The surface this binder covers is the exposed edge of a β-sheet, the sheet face beside it and a few nearby loop residues. It belongs to a bacterial DUF6972 domain-containing protein, and its partner is a 72-residue minibinder. Every structure and every change in binding described here is a prediction, with no measurement behind it.

Target sequence: MAYELKHIPKSIEGTPAAERLITREGAAHVFPDMATLARVENAIFEGGQFTGAIVRGGTVTERFGMMFKTPIGYRIAADGSRIPLYYGEAKISANGPYHVMPRIGPAR

Starting binder: MSEEALVAAFRREYPGISARNLRNVERLVRAVVDPGRDADVTFDPSDPALRDTPEMSRVFRRIVERYFAERQ

The two are predicted to dock like this:
């Protein structure tokens, strides 16, 4: 299956978009850099687990994810906390676009 | 074709699937066949039937594609 990665600046630590999200929402889940994001994406495409799906209006979005042995991202809060995250998740829609995000674990 | 037929097709591909995860498949199938329904489902990862999860995604998509093709 061929996928195109869509990068959103707010998913990268230190970007103005990520900082605005932290201010607006109180916290953000971010990768430390684009190289880490790309590494996590490749790992998920090679060995990620299909953990579920979202269906809205007939459109199917599949979730894939995996645990990593070292931190791949952080939850950055407005209070300055920076908590390591070890789970990578990709949400993949049938028509190509997808998002990769660090998380604490699979969605419930 | 009915949602029961779709679920049966999936179960034939994964005969060892747990009852909990089969219900999750039912929820997804209902949302696929009825655009007015939504679903947001997370499978139980401890189910041995899900060890090859990239293959399960491909099987799920094939069954859905068959449903729409037969509706024509």
């Amino acid at each position: 299956m061929a996928y195109e990665l869509k990068h959103i600046p707010k998913s990268i630590e230190g970007t103005p978009a990520a900082e605005r999200l932290i201010t607006r929402e109180g916290a953000a889940h971010v990768f430390p850099d684009m190289a880490t994001l790309a590494r996590v994406e490749n790992a998920i495409f090679e060995g990620g687990q299909f953990t579920g799906a979202i269906v809205r209006g007939g459109t199917v979005t599949e979730r894939f994810g995996m645990m990593f042995k070292t931190p791949i991202g952080y939850r950055i809060a407005a209070d300055g906390s920076r908590i390591p995250l070890y789970y990578g998740e990709a949400k993949i829609s049938a028509n190509g676009p997808y998002h990769v995000m660090p998380r604490i674990g699979p969605a419930r | 074709m009915s949602e029961e037929a779709l679920v049966a097709a999936f179960r034939r591909e994964y005969p060892g699937i747990s009852a909990r995860n089969l219900r999750n498949v039912e929820r997804l199938v209902r949302a696929v066949v009825d655009p007015g329904r939504d679903a947001d489902v997370t499978f139980d990862p401890s189910d041995p039937a899900l060890r090859d999860t990239p293959e399960m995604s491909r099987v799920f998509r094939r069954i859905v594609e068959r449903y729409f093709a037969e509706r024509q």

The binder lays a short strand along the sheet edge, with A39, V41 and the adjoining F43 forming backbone hydrogen bonds to target V55, A53 and T51. Its second helix rests on target A53 and V55, and its third helix meets target F50 and E62. Each trial mutates the best design so far, called the template, and is compared with it.

Trial 1 is D40F, and with it the binder's predicted affinity for the target falls. D40, on the binder strand, lies against target I54 and forms a salt bridge with target R63. Phenylalanine might suit the isoleucine, but it offers the arginine no opposite charge. The mutant cannot be placed reliably on the target, so blaming the missing charge is an inference. The template keeps D40.

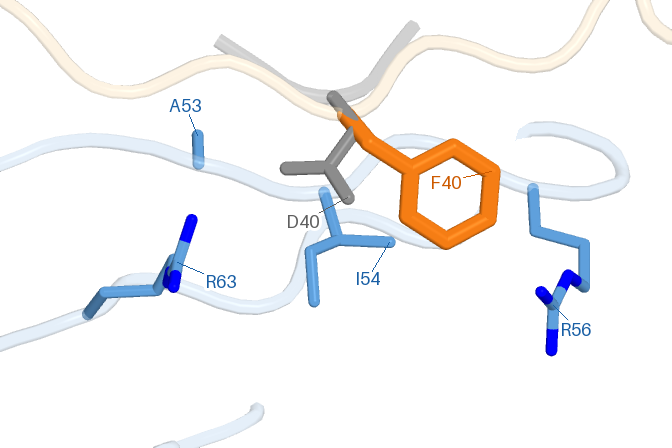
D40F is shown with the old side chain in gray, the new one in orange, and target A53, I54, R56 and R63 in blue. These views use one predicted model apiece and draw its polar contacts as dashes; only those that persist from model to model count as bonds in the text.

When P54D is modeled in trial 2, the complex is stabilized. The proline, in the third helix, only grazes target G48. Aspartate also comes near target Q49, F50 and F64, but such faint contacts do not explain the gain. Aspartate is often comfortable near the start of a helix, so the benefit could lie within the binder. P54D enters the template.

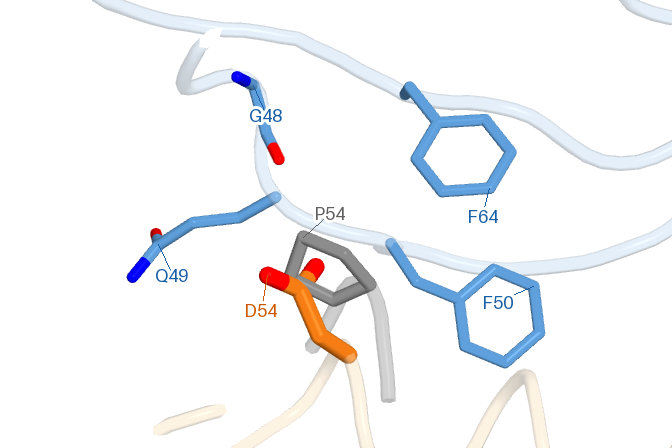
P54D is shown beside target G48, Q49, F50 and F64.

Trial 3 pairs D40E with P45F, and the modeled complex suggests tighter binding than the template's. Glutamate preserves the contact with target I54 and the salt bridge to target R63. In the loop after the binder strand, P45 has no consistent partner, whereas F45 lies against target F50 and T51. Added hydrophobic burial is a plausible benefit, though neither mutation is tested alone. Both are carried forward, despite the loss of a hydrogen bond from binder T53 to the backbone of target F50.

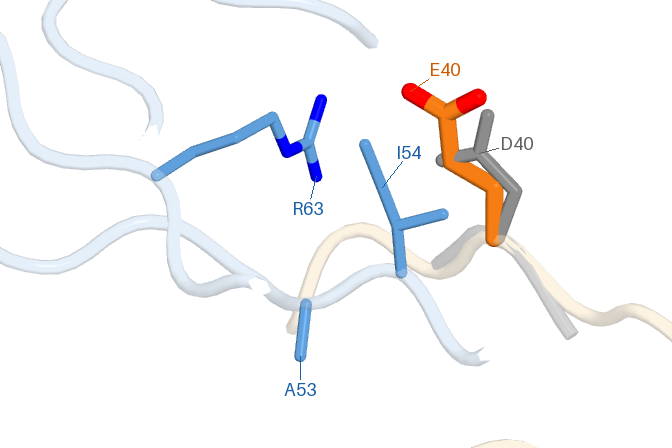
D40E is shown with target A53, I54 and R63.

With A39V and S57A in trial 4, predicted binding comes out much weaker than for the template. V39 keeps the backbone pairing with target V55 and adds packing there, while binder E40 gains contact with target R63. In the third helix, A57 still meets target F50 but lacks the hydroxyl that bonds to target E62. The cost could come from that lost bond, the bulkier strand residue or both. Neither mutation is kept.

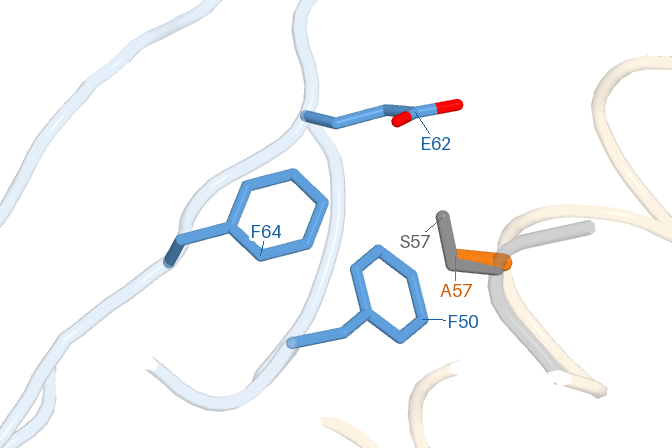
S57A is shown among target F50, E62 and F64.

Introduced in trial 5, D38E has essentially no effect on predicted binding. In the current template, this loop residue just before the strand leans on target R56 and forms a salt bridge with it. Glutamate does the same, so the loop seems to absorb the extra methylene group easily. The template stays as it is.

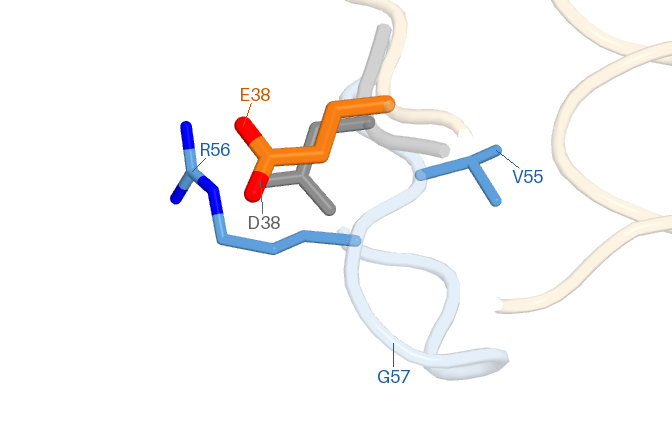
D38E is shown next to target V55, R56 and G57.

With A39W in trial 6, predicted affinity falls steeply. A39 pairs with target V55 through its backbone, which tryptophan could in principle also do, yet the mutant has no dependable bound arrangement. Pairing strands must approach closely, and there may be no room for an indole ring once they do. A39 remains.

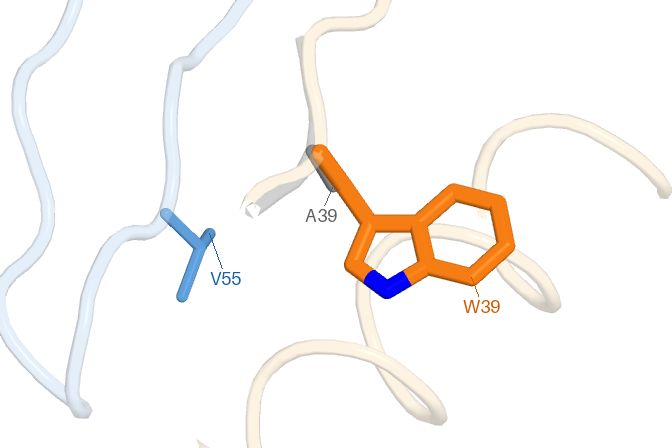
A39W is shown with target V55.

When V32T and F60Y are modeled together in trial 7, the complex is strongly destabilized. In the template, V32 of the second helix touches target V55, and F60 of the third covers target A53 and V60. Each mutation brings a hydroxyl to a nonpolar contact, where it may lose water without finding a hydrogen-bond partner. No trustworthy complex emerges to check this, and the two effects cannot be separated. Both mutations are dropped.

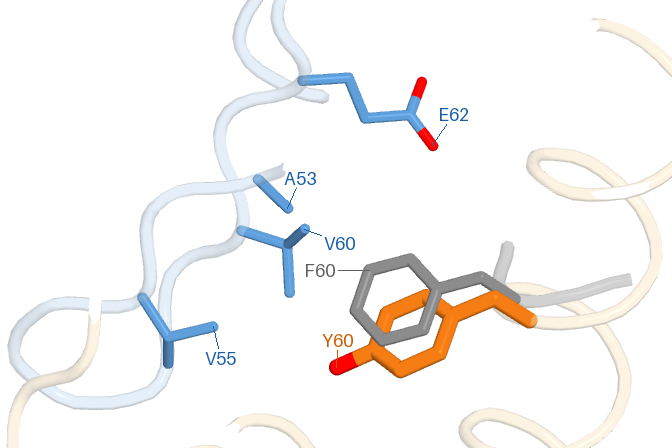
F60Y is shown with target A53, V55, V60 and E62.

Trial 8 combines E40A and F45Y, and modeling suggests that they loosen binding greatly. Alanine removes the charge that pairs with target R63 and most of the side chain that meets target I54. Tyrosine adds a hydroxyl to the ring resting on target F50 and T51. The binder's placement becomes uncertain, as it does when D40F removes the same charge, although F45Y may share the blame. E40 and F45 stay.

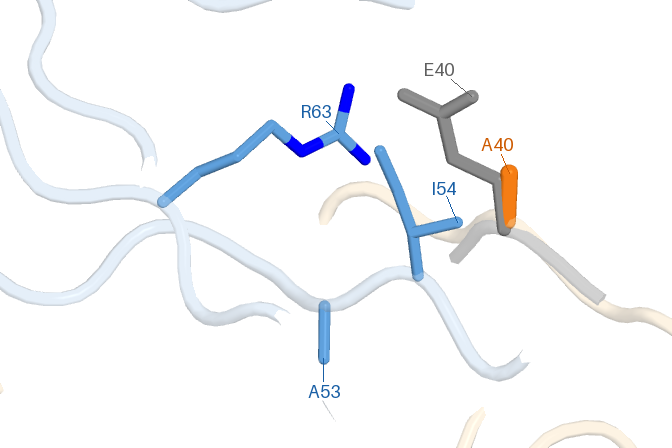
E40A is shown beside target A53, I54 and R63.

With V64L in trial 9, computed binding comes out weaker than for the template. V64, in the third helix, only brushes target V60, and the longer leucine makes fuller contact with it. Meanwhile, binder L28 loses its contact with target V55. Filling one gap may nudge the helices and open another, so a new contact need not be a net gain. V64 is retained.

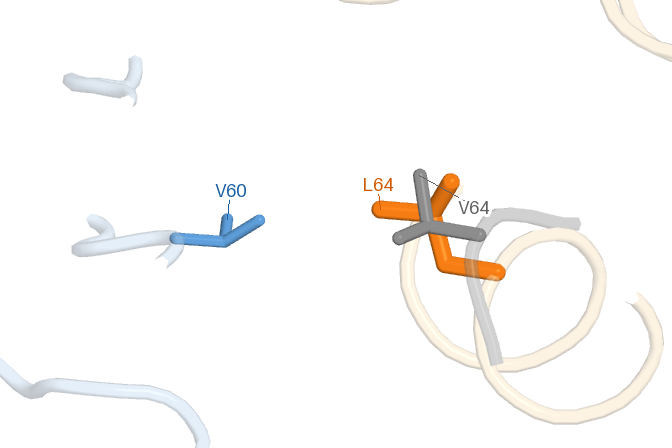
V64L is shown with target V60.

Introduced into the binder strand in trial 10, T42I impairs predicted binding. Threonine hydrogen-bonds to target R63 and the backbone of target A107, and sits against target A107 and R108. Isoleucine is also β-branched but has no hydroxyl. It touches target T51, R63 and P106, while both hydrogen bonds vanish, along with one from the backbone of binder V41 to target R63. Nonpolar contact apparently cannot replace this polar network, and T42 stays.

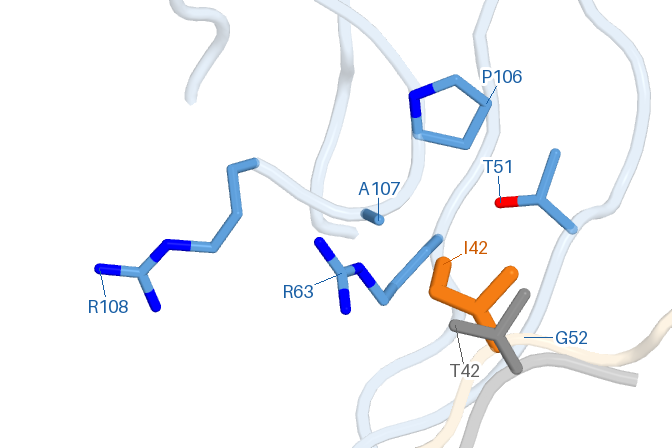
T42I is shown among target T51, G52, R63, P106, A107 and R108.

With M56A in trial 11, the binder's expected affinity drops. Both the old and new residues reach target F50 from the third helix, so the partner is unchanged. The likely difference is one of extent, since a long, flexible methionine can cover more of an aromatic ring than a methyl group can. The template keeps M56.

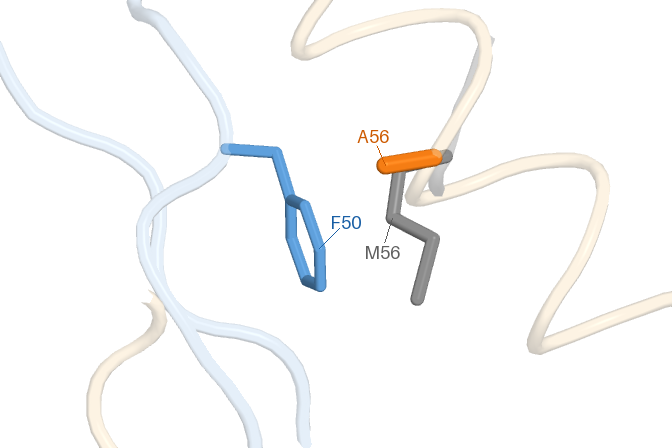
M56A is shown next to target F50.

When D38S is modeled in trial 12, the stability of the complex is about the same. Serine still lies against target R56 but cannot form the aspartate's salt bridge. That charge pair therefore seems to contribute little, as is common where water competes for both partners. The mutation is not adopted.

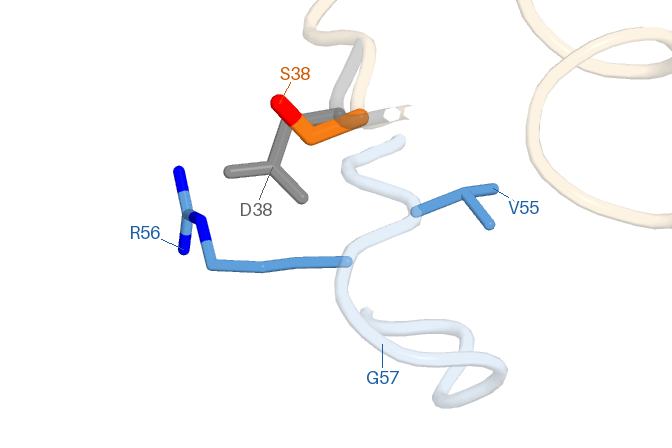
D38S is shown with target V55, R56 and G57.

Trial 13 makes A31L and S57R, which modeling suggests loosen binding severely. Both original residues are small: A31, in the second helix, meets target V55, while S57 touches target F50 and hydrogen-bonds to target E62. Arginine could in principle pair with that glutamate, but no convincing bound structure is obtained. Crowding at either site is a reasonable guess, and the template is unchanged.

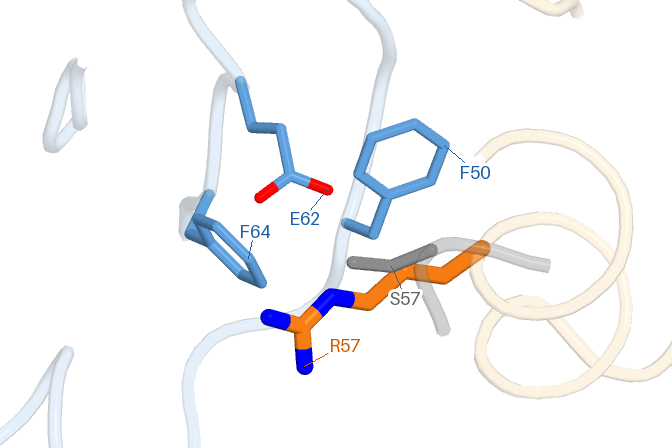
S57R is shown among target F50, E62 and F64.

With A39Q in trial 14, predicted binding comes out far weaker than for the template. The backbone hydrogen bonding to target V55 survives, so the contacts offer no explanation. Still, valine (alongside S57A), tryptophan and glutamine have now all fared badly here. They differ in chemistry but are all larger than alanine, which points to a limit on size. A39 is kept.

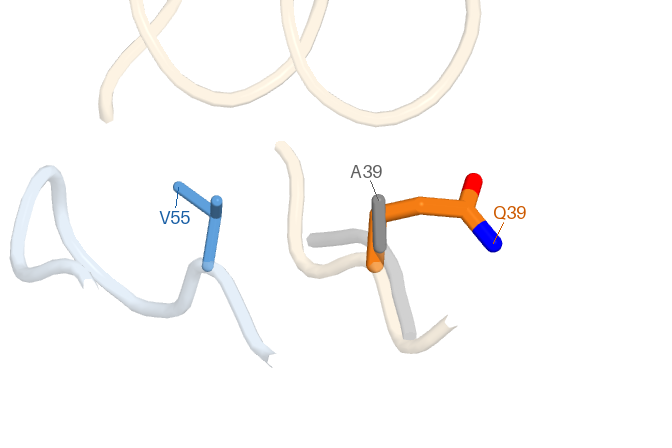
A39Q is shown beside target V55.

Introduced in trial 15, D54N improves predicted binding. Aspartate merely skims target G48 and F50, whereas asparagine hydrogen-bonds to the backbone of both. The two side chains have nearly the same shape, but an amide can donate hydrogen bonds as well as accept them, which probably suits this stretch of exposed backbone. N54 joins the template.

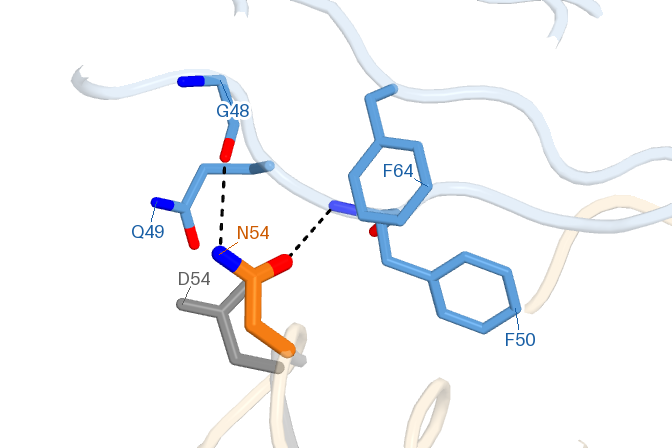
D54N is shown with target G48, Q49, F50 and F64.

With D38E and T53A in trial 16, predicted affinity rises. E38 stays against target R56, though without the salt bridge. In the third helix, binder T53 makes only glancing contact with target Q49 and F50, while the smaller alanine settles onto that phenylalanine. Because D38E alone is neutral in an earlier template, T53A is the likelier contributor, but it is not tested by itself. Both are carried forward.

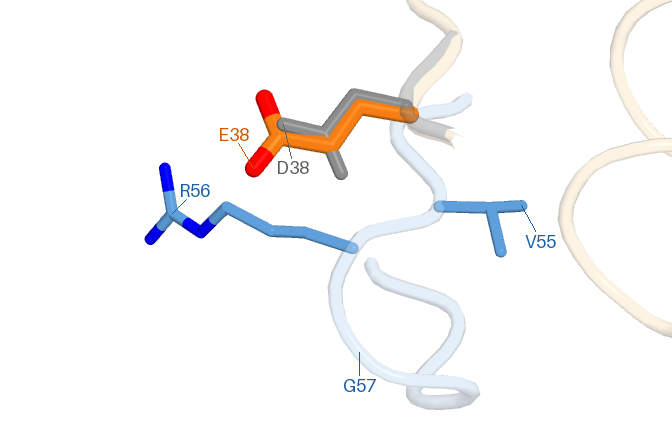
D38E is shown alongside target V55, R56 and G57.

When F45E is modeled in trial 17, the complex is greatly destabilized. Phenylalanine covers target F50 and T51, but glutamate finds no lasting contact, and binder S57 also loses touch with target F64. This single mutation supports the idea that the ring supplies useful hydrophobic packing, for which a charged side chain is a poor substitute. F45 stays.

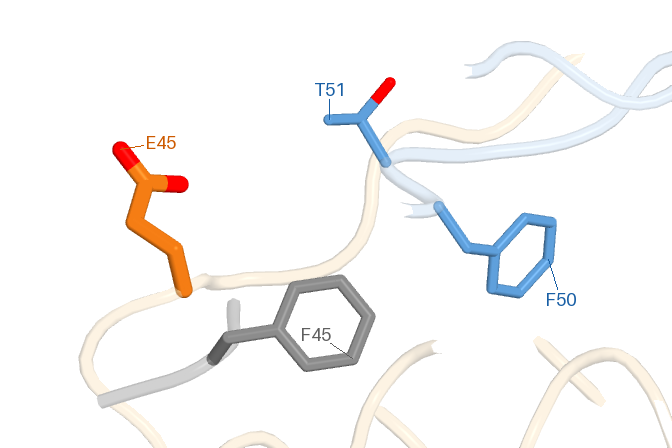
F45E is shown with target F50 and T51.

The best design overall is the template from trial 16, which differs from the start by D38E, D40E, P45F, T53A and P54N. It is predicted to bind far better than the starting binder, and its interface is modeled with confidence.

Final binder: MSEEALVAAFRREYPGISARNLRNVERLVRAVVDPGREAEVTFDFSDPALRDANEMSRVFRRIVERYFAERQ

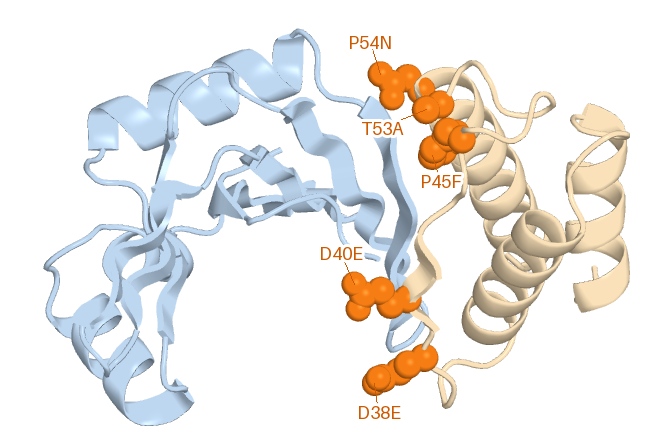
The whole final complex is shown with the target in pale blue, the binder in pale orange, and side chains that differ from the start as orange spheres.

For this target, the predictions favor a binder that pairs its backbone with the sheet edge through positions 39, 41 and 43. Along that strand they prefer a small alanine at 39, an acidic residue at 40 for target R63, and threonine at 42 to hydrogen-bond to the same arginine. Around target F50 they favor a nonpolar cluster of binder F43, F45, A53 and M56, with asparagine at 54 bonding to the target backbone. Binder L28, A31, V32 and F60 cover the hydrophobic patch of target A53, V55 and V60, while binder S57 and R61 engage target E62, although none of these is tested alone. Binder position 38 is tolerant, accepting aspartate, glutamate or serine.

The predictions argue against enlarging binder residues 39 or 64, removing the charge at 40 or the hydroxyl at 42, trimming 56 to alanine, and replacing the ring at 45 with an acid. Less certainly, because the evidence comes from paired mutations, they also discourage added hydroxyls at 32 and 60, extra bulk at 31, and giving up the serine at 57.